# Minibinder mutations against the molybdopterin synthase sulfur carrier subunit

The target is the molybdopterin synthase sulfur carrier subunit from unclassified Candidatus Bathyarchaeota.

Target sequence: MSARALPVLVSKSLHVSVRFFTTLREVTGKKEETLEFPKGKTVTVDRVLKRLTQRYGREFVEYVYDGKTGEVKGFIQFLVNGRSTSSLKGLATRLADGDVLAIIPPVGGG

Starting minibinder: PPSKIDEIKDIFKYMIEFIKKNNLTKEDIEEYKKILKSFSGGEEFHKEKKEFEEEMKEVMKENN

The two are predicted to dock like this:
């Protein structure tokens, strides 16, 4: 009975804005999107990437991850509120409600 | 469709937005310089990069 009275999960959700640049705009068809996560669990850059792979599928995976190692390609830069995750905890960097994650692939010849 | 230079300008705009908003540290600015080194392009890109670097300097002066 109480399981049918759904809480308003949106009101208890953590929102992360993801900003896409360059080729990732082509892969996703978007310049940005807001992702929603339950507040009870830690949200990291890695968890956001997993959500994006679920949403965009193979094209996202092939662009972002190395096919041999399964790791994120080293030349892709991640900024959390403008700060490089290299200065933080890498893919384990935690995101708070309202944070902005920018995903920046290399620009130019490749 | 947006040109490569327009996309570079969007990246620079994003970076400036957060430099102003969050008073980024010297370490953060050094990371931006590393990111810029990984970018390549022609004359127009180098002009935009130079303008962006000047703007970073101006914003960082306000932090001193």
């Amino acid at each position: 009975m109480s399981a049918r009275a759904l809480p308003v999960l949106v009101s208890k959700s953590l929102h992360v804005s993801v900003r896409f640049f360059t080729t990732l705009r082509e892969v996703t068809g978007k310049k940005e999107e807001t992702l929603e996560f339950p507040k009870g669990k830690t949200v990291t850059v890695d968890r956001v990437l997993k959500r994006l792979t679920q949403r965009y599928g193979r094209e996202f995976v092939e662009y972002v991850y190395d096919g041999k190692t399964g790791e994120v390609k080293g030349f892709i830069q991640f900024l959390v509120n403008g700060r490089s995750t290299s200065s933080l905890k890498g893919l384990a960097t935690r995101l708070a409600d309202g944070d902005v994650l920018a995903i920046i692939p290399p620009v130019g010849g490749g | 469709p947006p040109s490569k230079i327009d996309e570079i300008k969007d990246i620079f705009k994003y970076m400036i937005e957060f430099i102003k908003k969050n008073n980024l540290t010297k370490e953060d600015i050094e990371e931006y310089k590393k990111i810029l080194k990984s970018f390549s392009g022609g004359e127009e890109f180098h002009k935009e990069k130079k303008e962006f670097e000047e703007e970073m300097k101006e914003v960082m002066k306000e932090n001193n």

All structures and binding effects described here are computed predictions, not measurements.

## Ile35 to Phe

Q: The starting minibinder is the current lead. What follows from mutating Ile35 to Phe in its second helix?

A: The modelled interaction gets much weaker. Ile35 rests against target Gln77, whereas the Phe design cannot be placed reliably on the target. The ring may be too bulky for this spot.

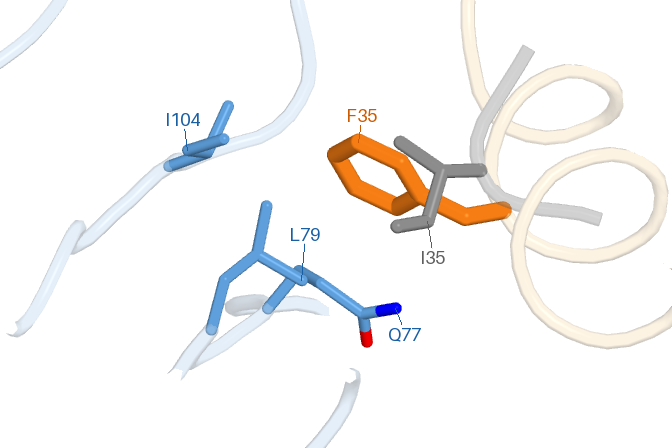
Ile35 to Phe, with the old side chain gray, the new one orange, and target Gln77, Leu79 and Ile104 blue. These views use one predicted model apiece and draw its polar contacts as dashes; the text counts only contacts that most of the models share.

## Phe39 to Asp

Q: What does Phe39 to Asp do in the binder's loop?

A: It is predicted to destabilize the complex. Phe39 lies against target Ile104 and Val107, but Asp finds no lasting partner, probably because its charge suits this nonpolar patch poorly. Binder Leu36 and Phe45 now reach target Val107, while binder Tyr14 and Ser40 lose hydrogen bonds to the target backbone.

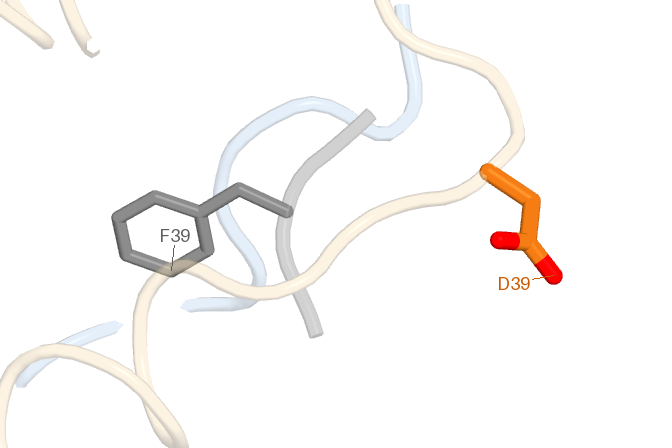
Phe39 to Asp, with the old binder laid onto the new pose.

## Ser40 to Thr

Q: How does the neighboring loop mutation, Ser40 to Thr, fare?

A: Predicted binding is essentially unchanged, and the current lead stays. Both residues hydrogen-bond to the backbone of target Val107 and Gly109, so the added methyl group seems to matter little.

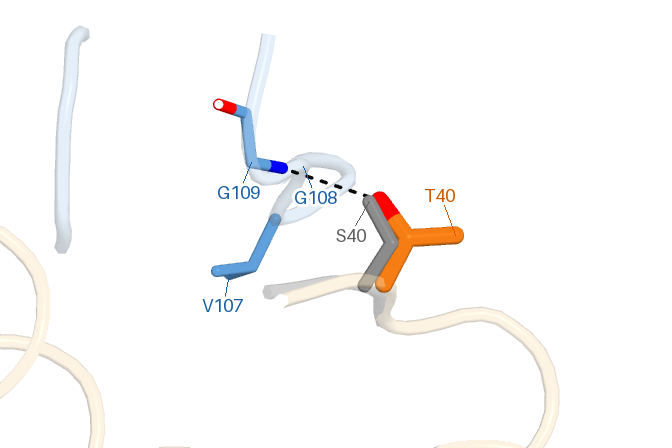
Ser40 to Thr beside target Val107, Gly108 and Gly109.

## Lys4 to Pro

Q: What happens with Lys4 to Pro, early in the binder's first helix?

A: The modelled interaction stays about as strong, and the mutation is not kept. Lys4 contacts target Val107, while Pro only grazes target Gly108. Proline is often tolerated in a helix's first turn, which may apply here.

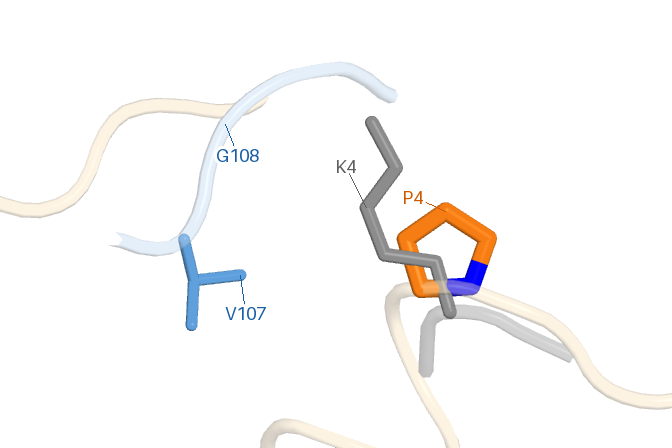
Lys4 to Pro near target Val107 and Gly108.

## Asn22 to Leu

Q: At the other end of that helix, what is the effect of Asn22 to Leu?

A: The complex is predicted to be less stable. Asn22 hydrogen-bonds to the backbone of target Asn81. Leu still touches that residue, but its side chain cannot form the bond, a likely reason for the loss.

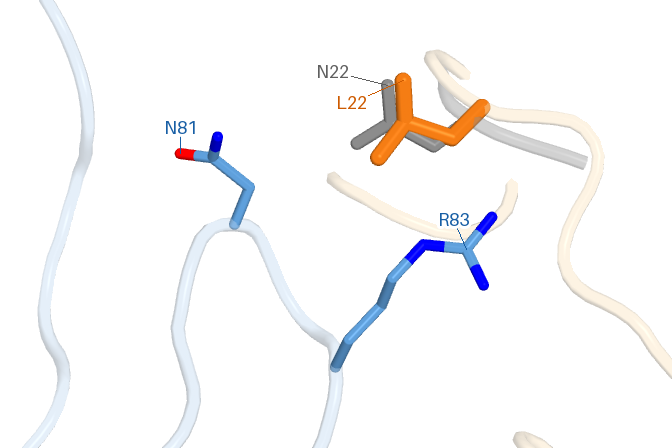
Asn22 to Leu with target Asn81 and Arg83.

## Leu24 to Asp

Q: How does a design with Leu24 to Asp, in the loop after the first helix, compare?

A: Its modelled interaction is weaker. Leu24 leans against target Arg83, and Asp forms a salt bridge there instead, while binder Asp28 loses its packing against the same arginine. The added charge pair apparently does not repay the lost packing.

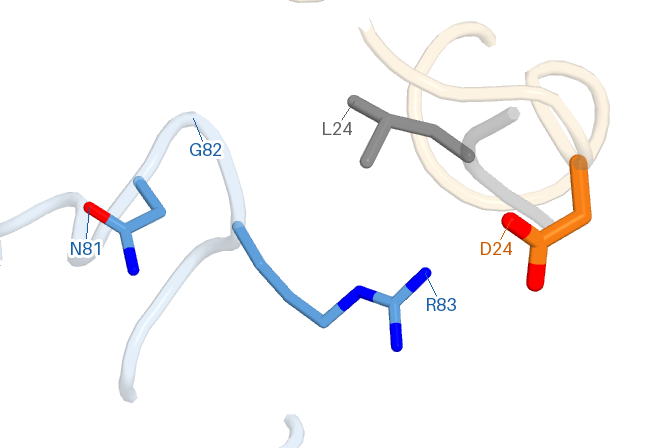
Leu24 to Asp alongside target Asn81, Gly82 and Arg83.

## Ile11 to Tyr

Q: What comes of Ile11 to Tyr, midway along the binder's first helix?

A: This mutation is predicted to destabilize the complex severely. Ile11 nestles against target Phe21 and Ile104, and with Tyr no dependable binding arrangement emerges. A larger ring with a polar tip plausibly does not fit this hydrophobic site.

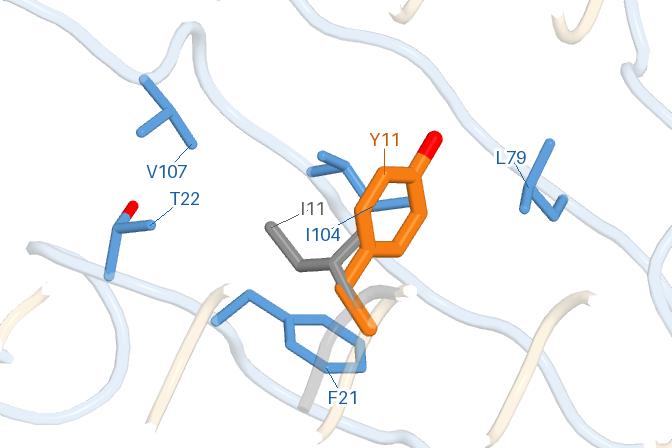
Ile11 to Tyr among target Phe21, Thr22, Leu79, Ile104 and Val107.

## Asp10 to Gln

Q: One position earlier, what does Asp10 to Gln do?

A: The modelled interaction gets weaker. Asp10 touches target Phe21 and forms a salt bridge with target Arg25, whereas Gln offers only a hydrogen bond to Arg25. Binder Tyr14 and Asn22 also lose their bonds to the target backbone, so the missing charge may be only part of the cost.

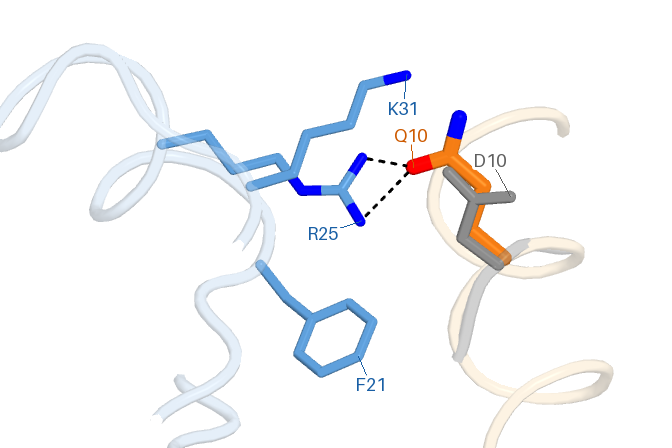
Asp10 to Gln with target Phe21, Arg25 and Lys31.

## Tyr14 to Arg and Leu24 to Phe

Q: What if Tyr14 to Arg in the first helix is combined with Leu24 to Phe in the following loop?

A: A large destabilization is predicted. Tyr14 contacts target Arg19, Phe21, Leu79, Gly82 and Ala102, and Leu24 meets target Arg83, but the new design has no trustworthy placement. Arg may be unwelcome on a largely nonpolar surface beside target Arg19, though the two mutations' effects cannot be separated.

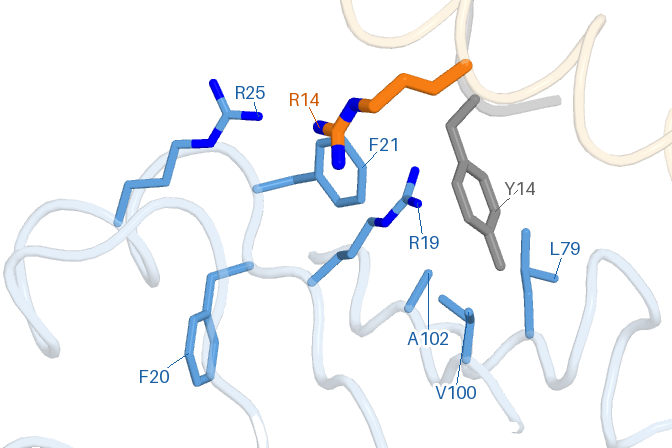
Tyr14 to Arg laid onto the earlier design's pose, near target residues including Arg19, Phe21, Leu79 and Ala102.

## Glu7 to Gln and Ser40 to Gly

Q: What results from pairing Glu7 to Gln in the first helix with Ser40 to Gly in the loop?

A: The modelled interaction gets stronger, and this design becomes the current lead. Gln7 still touches target Thr22 but lacks the hydrogen bond Glu made to its backbone. Gly40 keeps the main-chain bond with target Val107 and drops the bond to target Gly109. These contacts do not explain the gain, and neither mutation can be credited alone.

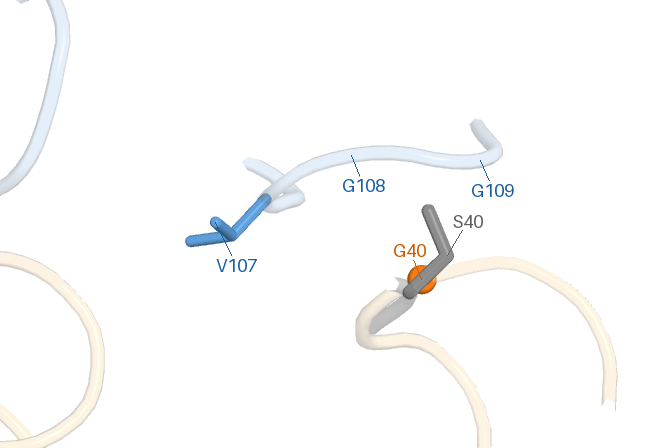
Ser40 to Gly next to target Val107, Gly108 and Gly109.

## Asp10 to Trp

Q: How does the current lead respond to Asp10 to Trp in its first helix?

A: Its modelled interaction weakens. Trp lies against target Arg25 but gives up the salt bridge and the contact with target Phe21. As with Gln, a neutral side chain seems a poor substitute for the carboxylate.

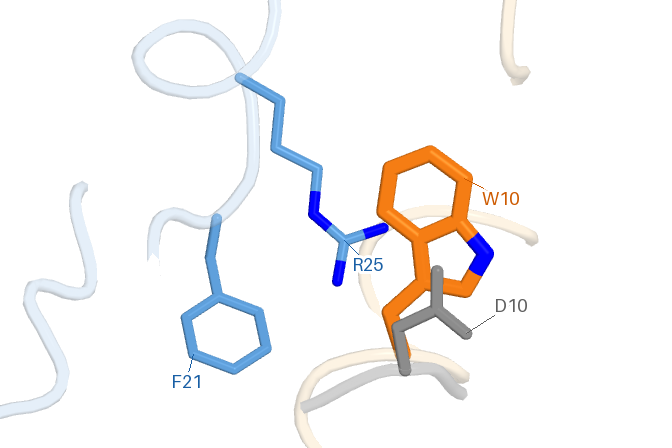
Asp10 to Trp beside target Phe21 and Arg25.

## Glu17 to Trp and Gly40 to Gln

Q: What do Glu17 to Trp in the first helix and Gly40 to Gln in the loop do together?

A: They are predicted to destabilize the complex. The salt bridge from Glu17 to target Arg19 disappears, and Trp makes no consistent contact. Gln40 retains the backbone bond with target Val107 and also touches target Gly108. The lost bridge is the likelier cause, although this design does not isolate it.

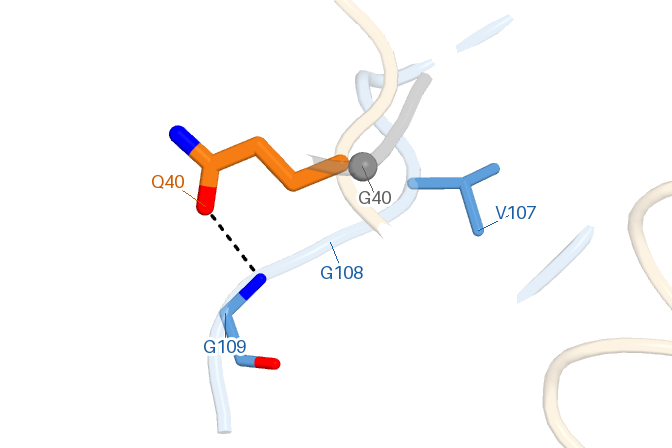
Gly40 to Gln with target Val107, Gly108 and Gly109.

## Asp10 to Asn and Glu17 to Leu

Q: How does a design carrying Asp10 to Asn and Glu17 to Leu, both in the first helix, perform?

A: The modelled interaction becomes far weaker. Asn10 merely brushes target Phe21 and Arg25, and Leu17 has no stable partner. The salt bridges to target Arg25 and Arg19 are both gone, which suggests that matching these arginines with acids matters.

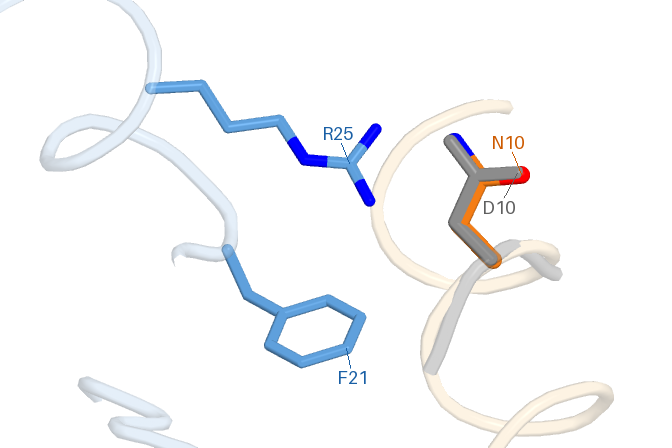
Asp10 to Asn near target Phe21 and Arg25.

## Gln7 to Met

Q: In the same helix, what is the outcome of Gln7 to Met?

A: The complex is predicted to be much less stable. Met touches target Thr22 just as Gln does, so the local contact offers no explanation. Losses elsewhere may contribute: binder Lys4 leaves target Gly108, binder Leu24 leaves target Arg83, and binder Gly40 loses its bond with target Val107.

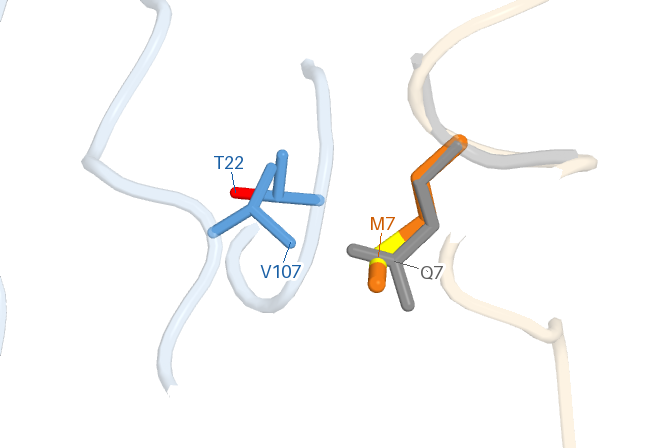
Gln7 to Met with target Thr22 and Val107.

## Asp28 to Phe

Q: What does Asp28 to Phe do in the binder's second helix?

A: It greatly weakens the modelled interaction. Both side chains sit against target Arg83, but only Asp forms a salt bridge, so charge appears important here. Binder Glu31 gains a hydrogen bond to target Ser87, while binder Lys4 loses contact with target Val107.

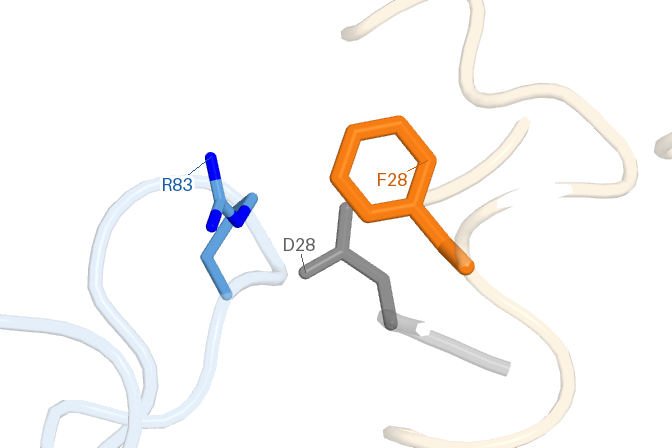
Asp28 to Phe beside target Arg83.

## Tyr14 to Phe

Q: What is the effect of Tyr14 to Phe in the first helix?

A: It is predicted to stabilize the complex and joins the current lead. The ring keeps its contacts with target Arg19, Phe21, Leu79 and Ala102 and adds Val100, while the contact and hydrogen bond with target Gly82 vanish. Without the hydroxyl, it may settle better onto these mostly nonpolar strand residues.

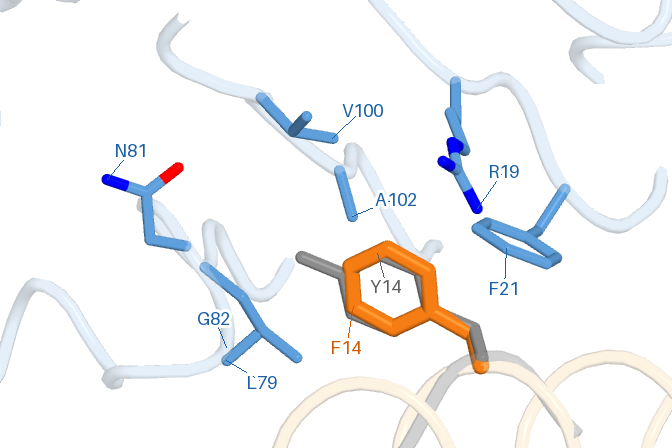
Tyr14 to Phe among target residues including Arg19, Phe21, Leu79, Gly82, Val100 and Ala102.

## Phe45 to Glu

Q: How does Phe45 to Glu, at a binder loop position, turn out?

A: The modelled interaction gets weaker. Phe45 touches target Val107, whereas Glu makes no persistent contact, and binder Phe39 also parts from target Ile104. Nonpolar cover for this patch is probably what is missed.

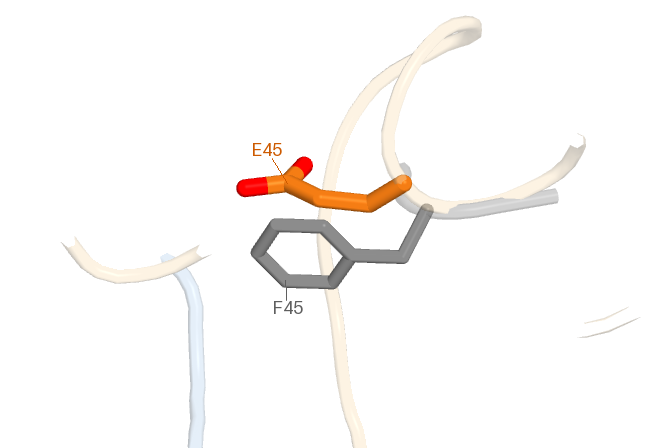
Phe45 to Glu, with the old binder superimposed on the new pose.

## Phe14 to Asp

Q: Back in the first helix, what follows from Phe14 to Asp?

A: Predicted stability falls sharply. Asp forms a salt bridge with target Arg19 and still meets target Phe21, but no longer reaches target Leu79, Val100 or Ala102. A charge pair seemingly cannot replace the ring's broad hydrophobic contact.

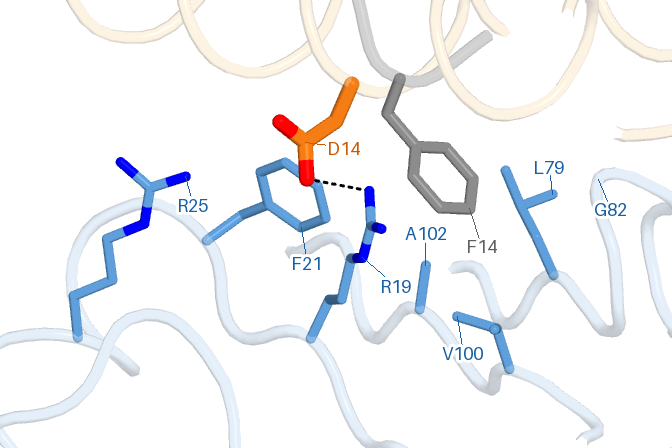
Phe14 to Asp with target residues including Arg19, Phe21, Leu79, Val100 and Ala102.

## Phe18 to Met

Q: One helical turn along, what does Phe18 to Met do?

A: The modelled interaction strengthens, making this design the current lead. Met keeps Phe's contacts with target Asn81 and Gly82 but not Val100. Binder Asp10 also loses touch with target Phe21, and binder Phe14 with target Leu79. The contacts do not account for the gain, though a flexible side chain might fit the target loop more easily.

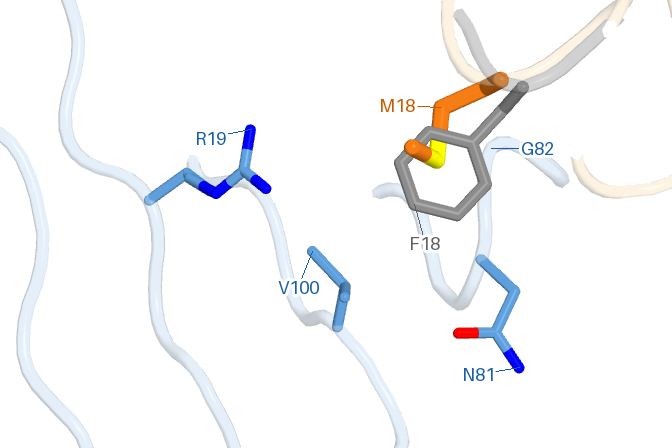
Phe18 to Met near target Arg19, Asn81, Gly82 and Val100.

## The resulting binder

The best design overall carries Glu7 to Gln, Tyr14 to Phe, Phe18 to Met and Ser40 to Gly. Its interface is modelled with confidence, and its predicted interaction is far stronger than the starting minibinder's.

Final sequence: PPSKIDQIKDIFKFMIEMIKKNNLTKEDIEEYKKILKSFGGGEEFHKEKKEFEEEMKEVMKENN

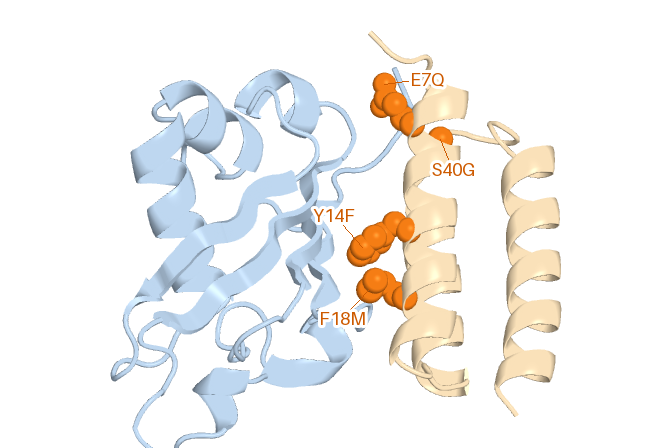
The final complex, with the target pale blue, the binder pale orange and the mutated side chains as orange spheres.

## What this target wants from a binder

The predictions favor a hydrophobic center on the binder's first helix: Ile11 against target Phe21 and Ile104, Phe14 across target Arg19, Phe21, Val100 and Ala102, and Met18 beside target Asn81 and Gly82. Around it they favor acids, with binder Asp10, Glu17 and Asp28 pairing with target Arg25, Arg19 and Arg83, respectively. The case for Glu17 rests only on paired mutations.

At the edges, the models prefer a hydrogen-bonding Asn22, a nonpolar Leu24, and Phe39 and Phe45 near target Pro106 and Val107. Binder position 40 bonds to target Val107 through its backbone with every residue tried there, and Gly is favored in combination with Gln7.

The predictions argue against aromatic rings in place of binder Ile11 or Ile35, Met at position 7, acids at positions 14, 24, 39 or 45, and neutral replacements for the acids facing the target's arginines. Where a new salt bridge comes at the expense of nonpolar packing, at binder positions 14 and 24, the modelled interaction gets weaker.